# Side-chain swaps in a nanobody against a PadR family transcriptional regulator

## The starting interface

The starting design is a nanobody (VHH) that lies against a PadR family transcriptional regulator, using its three complementarity-determining regions (CDRs) and part of its framework. Nothing here is measured in an experiment: all structures and binding effects are computational predictions.

Target sequence: MIPSQMLKGILEGCVLKVICDSETYGYEISQKLREHGFEEISEGTIYPLLLRMEKNGLIEATYKASALGPKRKYFHITGEGKKELTDFLTAYREMEQAVRHLFAEGRQEAAEGKTEAAGKGSGAAK

Starting nanobody: QVQLQESGGGLEQPGGSLRLSCATSGVTFSDLILGWYRQAPGKQRELVATFLSRDDTDYADFVEGRFTISRDNAKNTVYLQMNGLRPEDTAVYYCHAVLVDEGSGLDIEYWGQGTQVTVSS

Predicted structure:
Amino acid sequence: MIPSQMLKGILEGCVLKVICDSETYGYEISQKLREHGFEEISEGTIYPLLLRMEKNGLIEATYKASALGPKRKYFHITGEGKKELTDFLTAYREMEQAVRHLFAEGRQEAAEGKTEAAGKGSGAAK
Amino acid sequence: QVQLQESGGGLEQPGGSLRLSCATSGVTFSDLILGWYRQAPGKQRELVATFLSRDDTDYADFVEGRFTISRDNAKNTVYLQMNGLRPEDTAVYYCHAVLVDEGSGLDIEYWGQGTQVTVSS
Repeated sequence: MIPSQMLKGILEGCVLKVICDSETYGYEISQKLREHGFEEISEGTIYPLLLRMEKNGLIEATYKASALGPKRKYFHITGEGKKELTDFLTAYREMEQAVRHLFAEGRQEAAEGKTEAAGKGSGAAK
Repeated sequence: QVQLQESGGGLEQPGGSLRLSCATSGVTFSDLILGWYRQAPGKQRELVATFLSRDDTDYADFVEGRFTISRDNAKNTVYLQMNGLRPEDTAVYYCHAVLVDEGSGLDIEYWGQGTQVTVSS
């Protein structure tokens, strides 16, 4: 389960990726994200994000007829949106690499037999 | 204090109709993204219908044209017209609002207490 605060920084890039892969609509975006393991995303989070992305020119909308019911608003990515998606992926990879490096240093120290202070001073608090 | 107050739920027969209402207060109505969600026993809460903007809407695929979201700006009220009701539509229906801050990206979600819709099998 990915904490919502951790998701907040990456969700726009993920939504933008879904829209880049195919022209799609809000409900379908939510379903696709959940299928990829983003199960904790509130749908109330997605729609404000789509509004901001459209206002910022990253995506554009068209209206398509639906066989069942009213016209549906579909989104497609713009040129500026593709640039933003590329910048997002670059930044994400840099962050992932930095985090992985930090955690590998911890394993290396343990593997070298570094003696950890075995102080259980006043007992385990927390 | 933002408040969302649902009404209009009840018991219906298959093929029947209900209209849900959600009165809002404590906030400028035009600042809200308003929608309807539902939760059946043992299931996660799921979208039914939502506004994307003043005039744009989105619907879950299972709605299949049977439900219509609308609003009355003079009454600060959002509606869900439910036609062609089926037993699988049985759930608690929640009004949902997101207060969107364009400058900060800080969105605040508000939920109503819910109104029960039961469609006999």

Residues are numbered sequentially along each chain, not by an antibody scheme. Binder I33 in CDR1 and V98 and V100 in CDR3 gather around P48, on a helix of the target. Farther along that helix, binder D107 and E102 form salt bridges with target R52 and K55. CDR2 reaches from target Y47 to the strand residues Y63, R72 and K73, while the framework meets target Y25, Y27, E43 and G44.

Each step makes one or more swaps in the parent sequence, meaning the best design so far, and is judged against it.

## The CDR2 aspartates

Step 1 swaps D to Q at position 56, and the complex is predicted to form far less readily. In the parent sequence, binder D56 rests against target Y63 and K73, with a hydrogen bond to the tyrosine and a salt bridge to the lysine. Glutamine is longer and uncharged, and either difference could matter. The variant has no reliable modelled placement, so its contacts cannot settle the question.

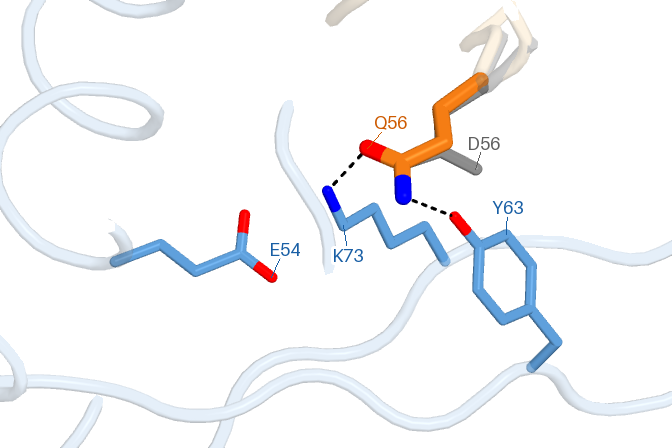
D to Q at position 56, with the old side chain in gray, the new one in orange, and target E54, Y63 and K73 in blue. Throughout, dashed lines are the polar contacts of just the one model drawn; the text goes by what most predictions agree on, which may be fewer bonds.

For step 2, the expectation is that D to E at position 58 weakens binding. Binder D58 hydrogen bonds to target Y47 and the backbone of Y27. Glutamate keeps the backbone bond, adds one to target G26 and forms a salt bridge with R72. However, it leaves Y47, and binder L47 loses contact with target Y27. The extra methylene seems to carry the carboxylate away from a better position.

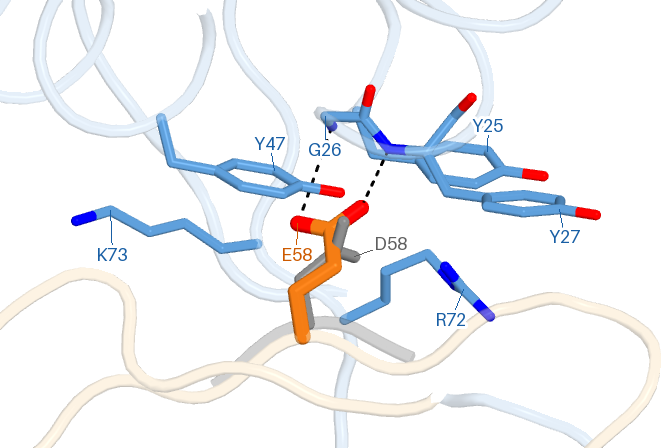
D to E at position 58, among target Y25, G26, Y27, Y47, R72 and K73.

With D to L at position 58, in step 3, predicted binding goes down sharply. No trustworthy arrangement of the complex emerges. Leucine is branched like aspartate, but its side chain cannot hydrogen bond to target Y47 or the Y27 backbone, which suggests that filling this space is not enough.

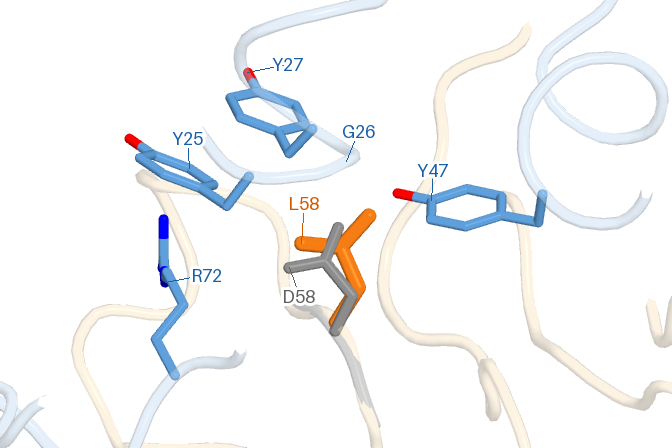
D to L at position 58, overlaid on the parent's pose beside target G26, Y27, Y47 and R72.

## CDR1 and CDR3 on the target helix

Step 4 makes the swap I to E at position 33, and the computed direction of binding is downward. Binder I33 lies against target P48, whereas glutamate only grazes L51. A new hydrogen bond from binder D58 to the target G26 backbone does not make up the difference. A carboxylate is probably a poor partner for this nonpolar part of the helix.

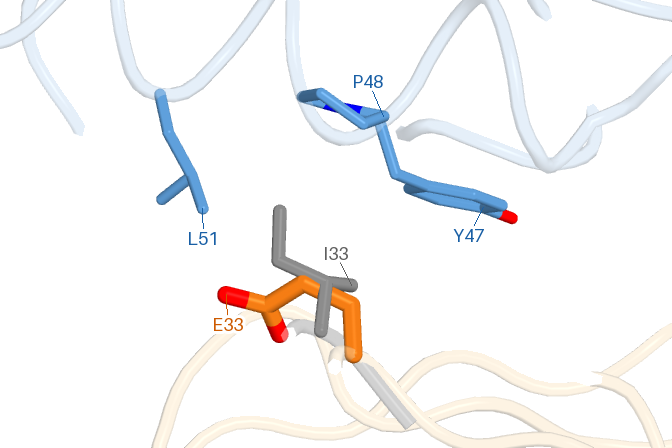
I to E at position 33, with target Y47, P48 and L51.

Introducing V to Q at position 98 together with D to W at position 107, in step 5, gives a large decline in predicted binding. In the parent sequence, V98 touches target G44 and P48, while D107 touches P48 and pairs with R52. The variant cannot be placed with confidence. A polar group in a nonpolar contact and the removal of a charge pair are both plausible costs, but the two swaps are not tested apart. The starting design remains the parent sequence.

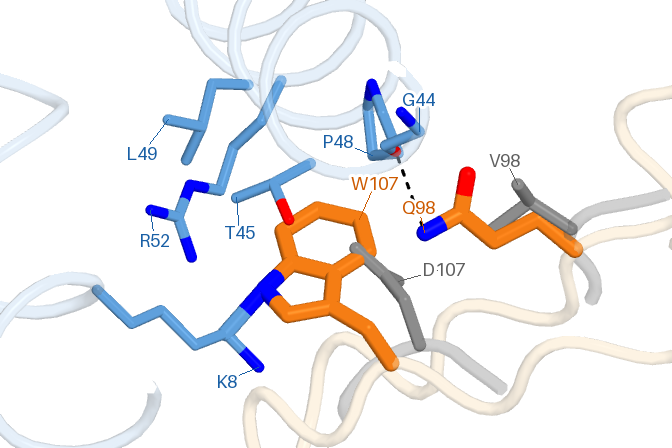
V to Q at position 98 and D to W at position 107, near target G44, T45, P48 and R52.

## Contacts along the target's strands and helix

Step 6 combines D to S at position 56 with Y to V at position 59, and the variant's predicted affinity rises above that of the parent sequence. Binder S56 still lies against target Y63 and K73, without the earlier hydrogen bond and salt bridge. Binder V59 gives up the tyrosine's contact with target P70 but retains the backbone hydrogen bond to R72.

Contacts also shift on the helix. Binder I33 gains target Y47 and L51, and binder L47 trades its backbone hydrogen bond to E43 for packing against it. Binder Y37 loses its contact with E43, as V98 does with G44. The nanobody may be settling into a better fit, though neither swap can be credited alone. Both are carried forward.

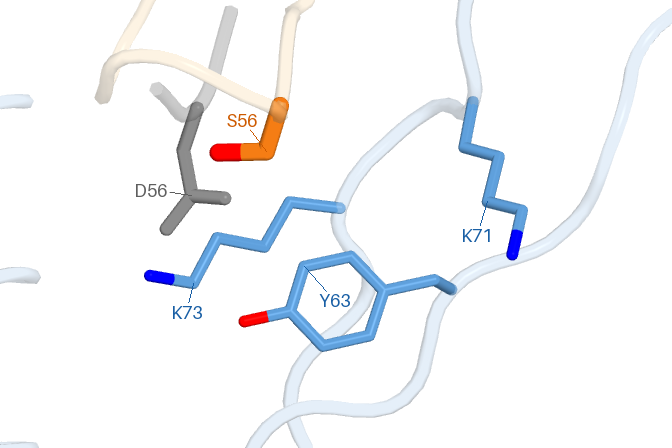
D to S at position 56, with target Y63, K71 and K73.

If the binder then undergoes E to Q at position 109, as in step 7, its complex with the target is expected to form more readily. In the current parent sequence, E109 only brushes target G44 and T45, whereas glutamine settles against G44. A neutral amide is less costly to withdraw from water than a carboxylate, which may permit the closer approach. Q109 joins the parent sequence.

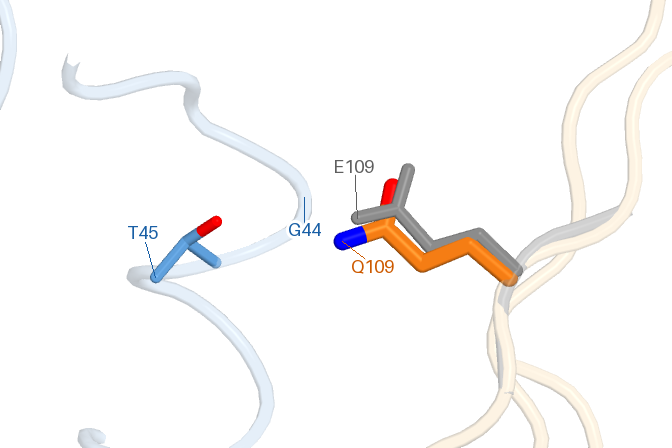
E to Q at position 109, beside target G44 and T45.

Step 8 pairs I to W at position 33 with T to V at position 57, and the prediction is that binding weakens greatly. Binder I33 spans target Y47, P48 and L51, but tryptophan reaches only L51. Binder V57 keeps the contact with target P70 and the main-chain pairing with K71 and K73, while losing the threonine's additional hydrogen bond to the K71 backbone.

In the framework, R45 and W111 replace L47 against target E43, and Y37 loses its hydrogen bond to the target G44 backbone. The bulky indole may displace the binder along the helix, but the contribution of each swap is unresolved. Neither is kept.

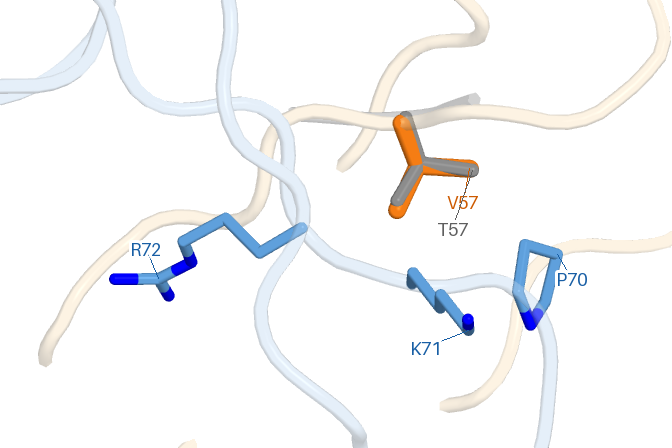
T to V at position 57, with target P70, K71 and R72.

## CDR2 around target Y27 and Y47

In step 9, D to N at position 58 sends computed binding steeply down. In this parent sequence, D58 hydrogen bonds to target Y47 and to the backbone of both G26 and Y27. The asparagine variant yields no dependable structure of the complex. Because the two side chains are nearly the same size, the result points to a need for the carboxylate, with its negative charge and paired acceptor oxygens.

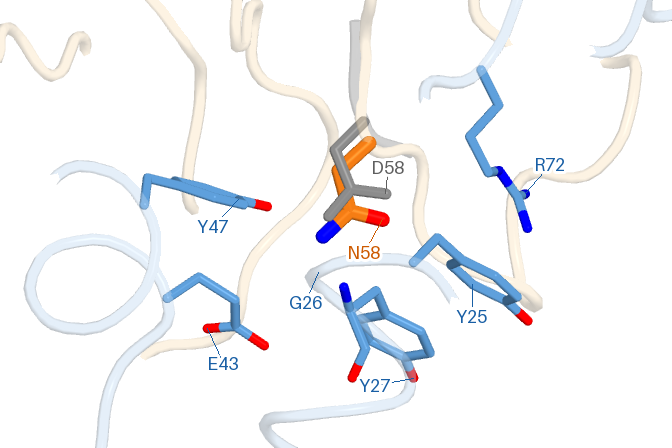
D to N at position 58, superposed on the parent's pose with target G26, Y27, E43, Y47 and R72.

Step 10 swaps L to V at position 52, and the direction of predicted binding is strongly downward. Both side chains touch target Y47 and K73, so the local contacts do not explain the loss. Elsewhere, binder D58 gains a salt bridge with target R72, and binder T57 loses its main-chain hydrogen bond with K73. The longer leucine may help support that strand pairing, and it stays in the parent sequence.

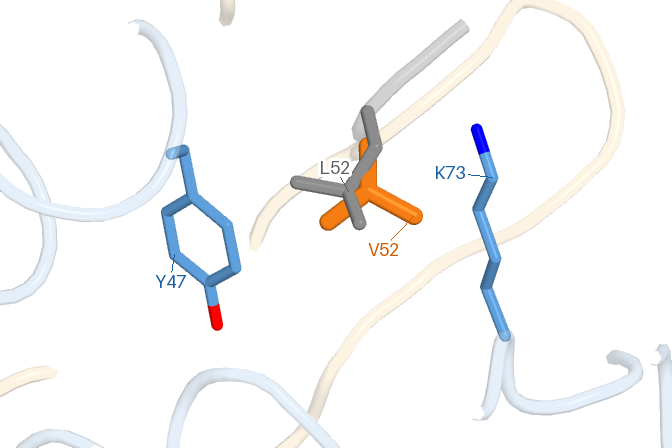
L to V at position 52, with target Y47 and K73.

Step 11 introduces D to G at position 58 and G to H at position 105, and the result is a large decline in modelled binding. Glycine removes the side chain that bonds to target G26, Y27 and Y47, while histidine adds bulk where CDR3 only skims R52. How this variant would sit is uncertain. The outcome agrees with the earlier swaps at position 58, although a cost from histidine cannot be excluded.

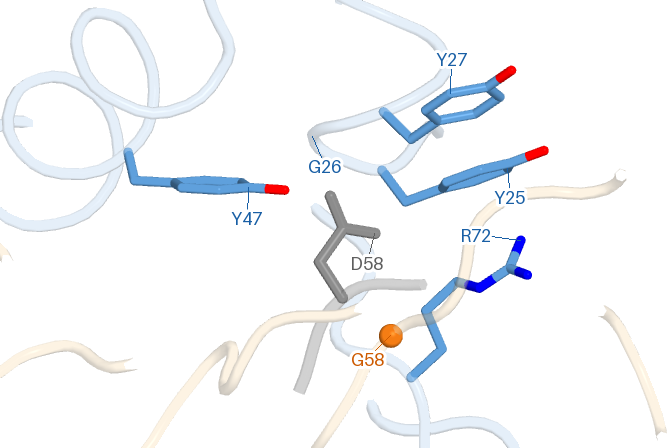
D to G at position 58, laid onto the parent's pose near target Y25, G26, Y27 and Y47.

Step 12 repeats D to L at position 58 in the updated parent sequence, and expected affinity sinks far below the parent's. Again the variant has no reliable placement. The swaps adopted since step 3 apparently do not relieve the need for aspartate's hydrogen bonds to target G26, Y27 and Y47, and D58 is retained.

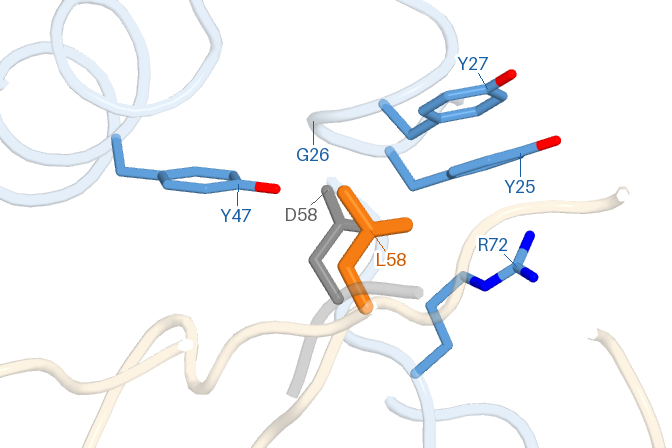
D to L at position 58, overlaid on the updated parent's pose with target Y25, G26, Y27, Y47 and R72.

## The base of CDR3 and the CDR2 strand

When the binder undergoes V to I at position 98, in step 13, the complex is predicted to form more readily. In the model of this parent sequence, V98 touches only target G44, while isoleucine also reaches Y47 and P48. Binder I33 loses its contact with P48, and binder D61 its salt bridge with target R72. The extra carbon appears to fill space against the helix well enough to outweigh those losses. I98 is carried forward.

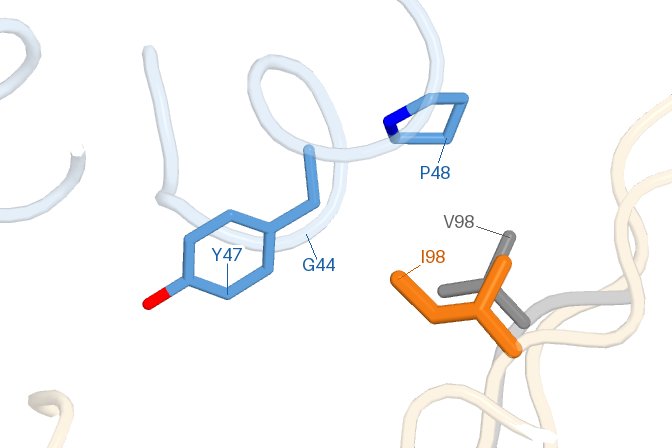
V to I at position 98, with target G44, Y47 and P48.

In step 14, T to W at position 57 is expected to leave binding about unchanged. Tryptophan preserves the main-chain pairing with target K71 and K73, lies against G69, P70 and R72, and hydrogen bonds to S66 and the P70 backbone. Binder D55 and I69 also gain contacts with target K71 and P70, respectively.

Against this, the threonine's extra bond to K71 disappears, binder S56 leaves target K73, and binder D58 loses its bond to the G26 backbone. The gains and losses may cancel, and T57 stays.

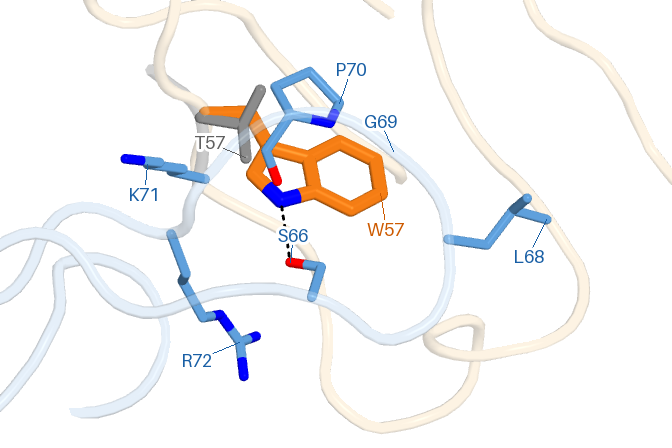
T to W at position 57, beside target S66, G69, P70, K71 and R72.

With S to K at position 56, in step 15, predicted binding goes down by a wide margin. Binder S56 fits against target Y63 and K73, but the lysine variant cannot be positioned reliably. A long, positive side chain could crowd the site and repel K73. The swap is not kept.

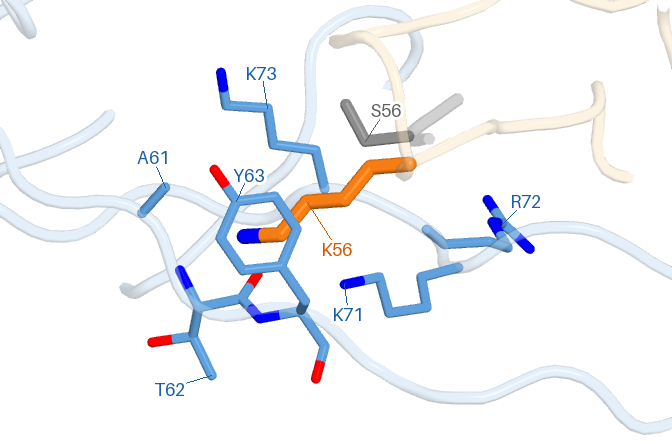
S to K at position 56, superposed on the parent's pose near target Y63, K71, R72 and K73.

## The whole interface

The best design is the one from step 13, which is predicted to bind far better than the start. It carries D to S at position 56, Y to V at position 59, V to I at position 98 and E to Q at position 109.

Final nanobody: QVQLQESGGGLEQPGGSLRLSCATSGVTFSDLILGWYRQAPGKQRELVATFLSRDSTDVADFVEGRFTISRDNAKNTVYLQMNGLRPEDTAVYYCHAILVDEGSGLDIQYWGQGTQVTVSS

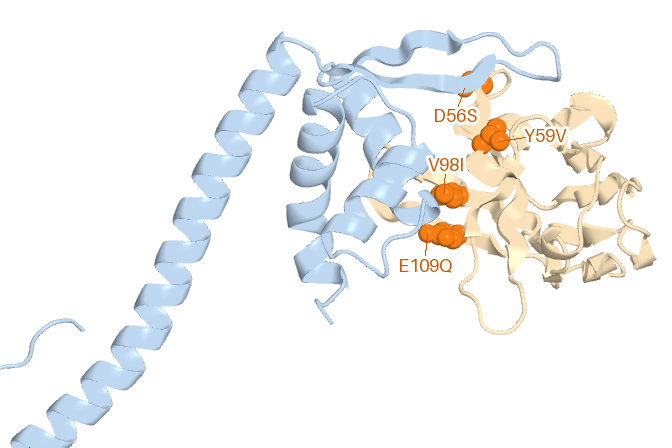
The final complex, with the target in pale blue, the binder in pale orange and the side chains that differ from the start as orange spheres.

In CDR2, the predictions favor aspartate at binder position 58, linking target Y47 to the backbone of G26 and Y27. Even the close relatives glutamate and asparagine do worse. They prefer leucine to valine at position 52, and a short side chain at position 56, where glutamine and lysine are costly and a salt bridge to target K73 appears dispensable. Binder positions 57 and 59 hold the target strand through their main chains. Threonine and tryptophan do about equally well at 57, while V59 is supported only in combination with S56.

On the helix face formed by target G44, Y47, P48 and L51, the predictions favor medium-sized nonpolar side chains, with isoleucine at binder positions 33 and 98, flanked by neutral glutamine at 109. They disfavor glutamate at 33 and, with less certainty because the swaps come in pairs, tryptophan at 33 or 107 and glutamine at 98. Binder D107 and E102 keep their salt bridges to target R52 and K55, although neither is tested alone.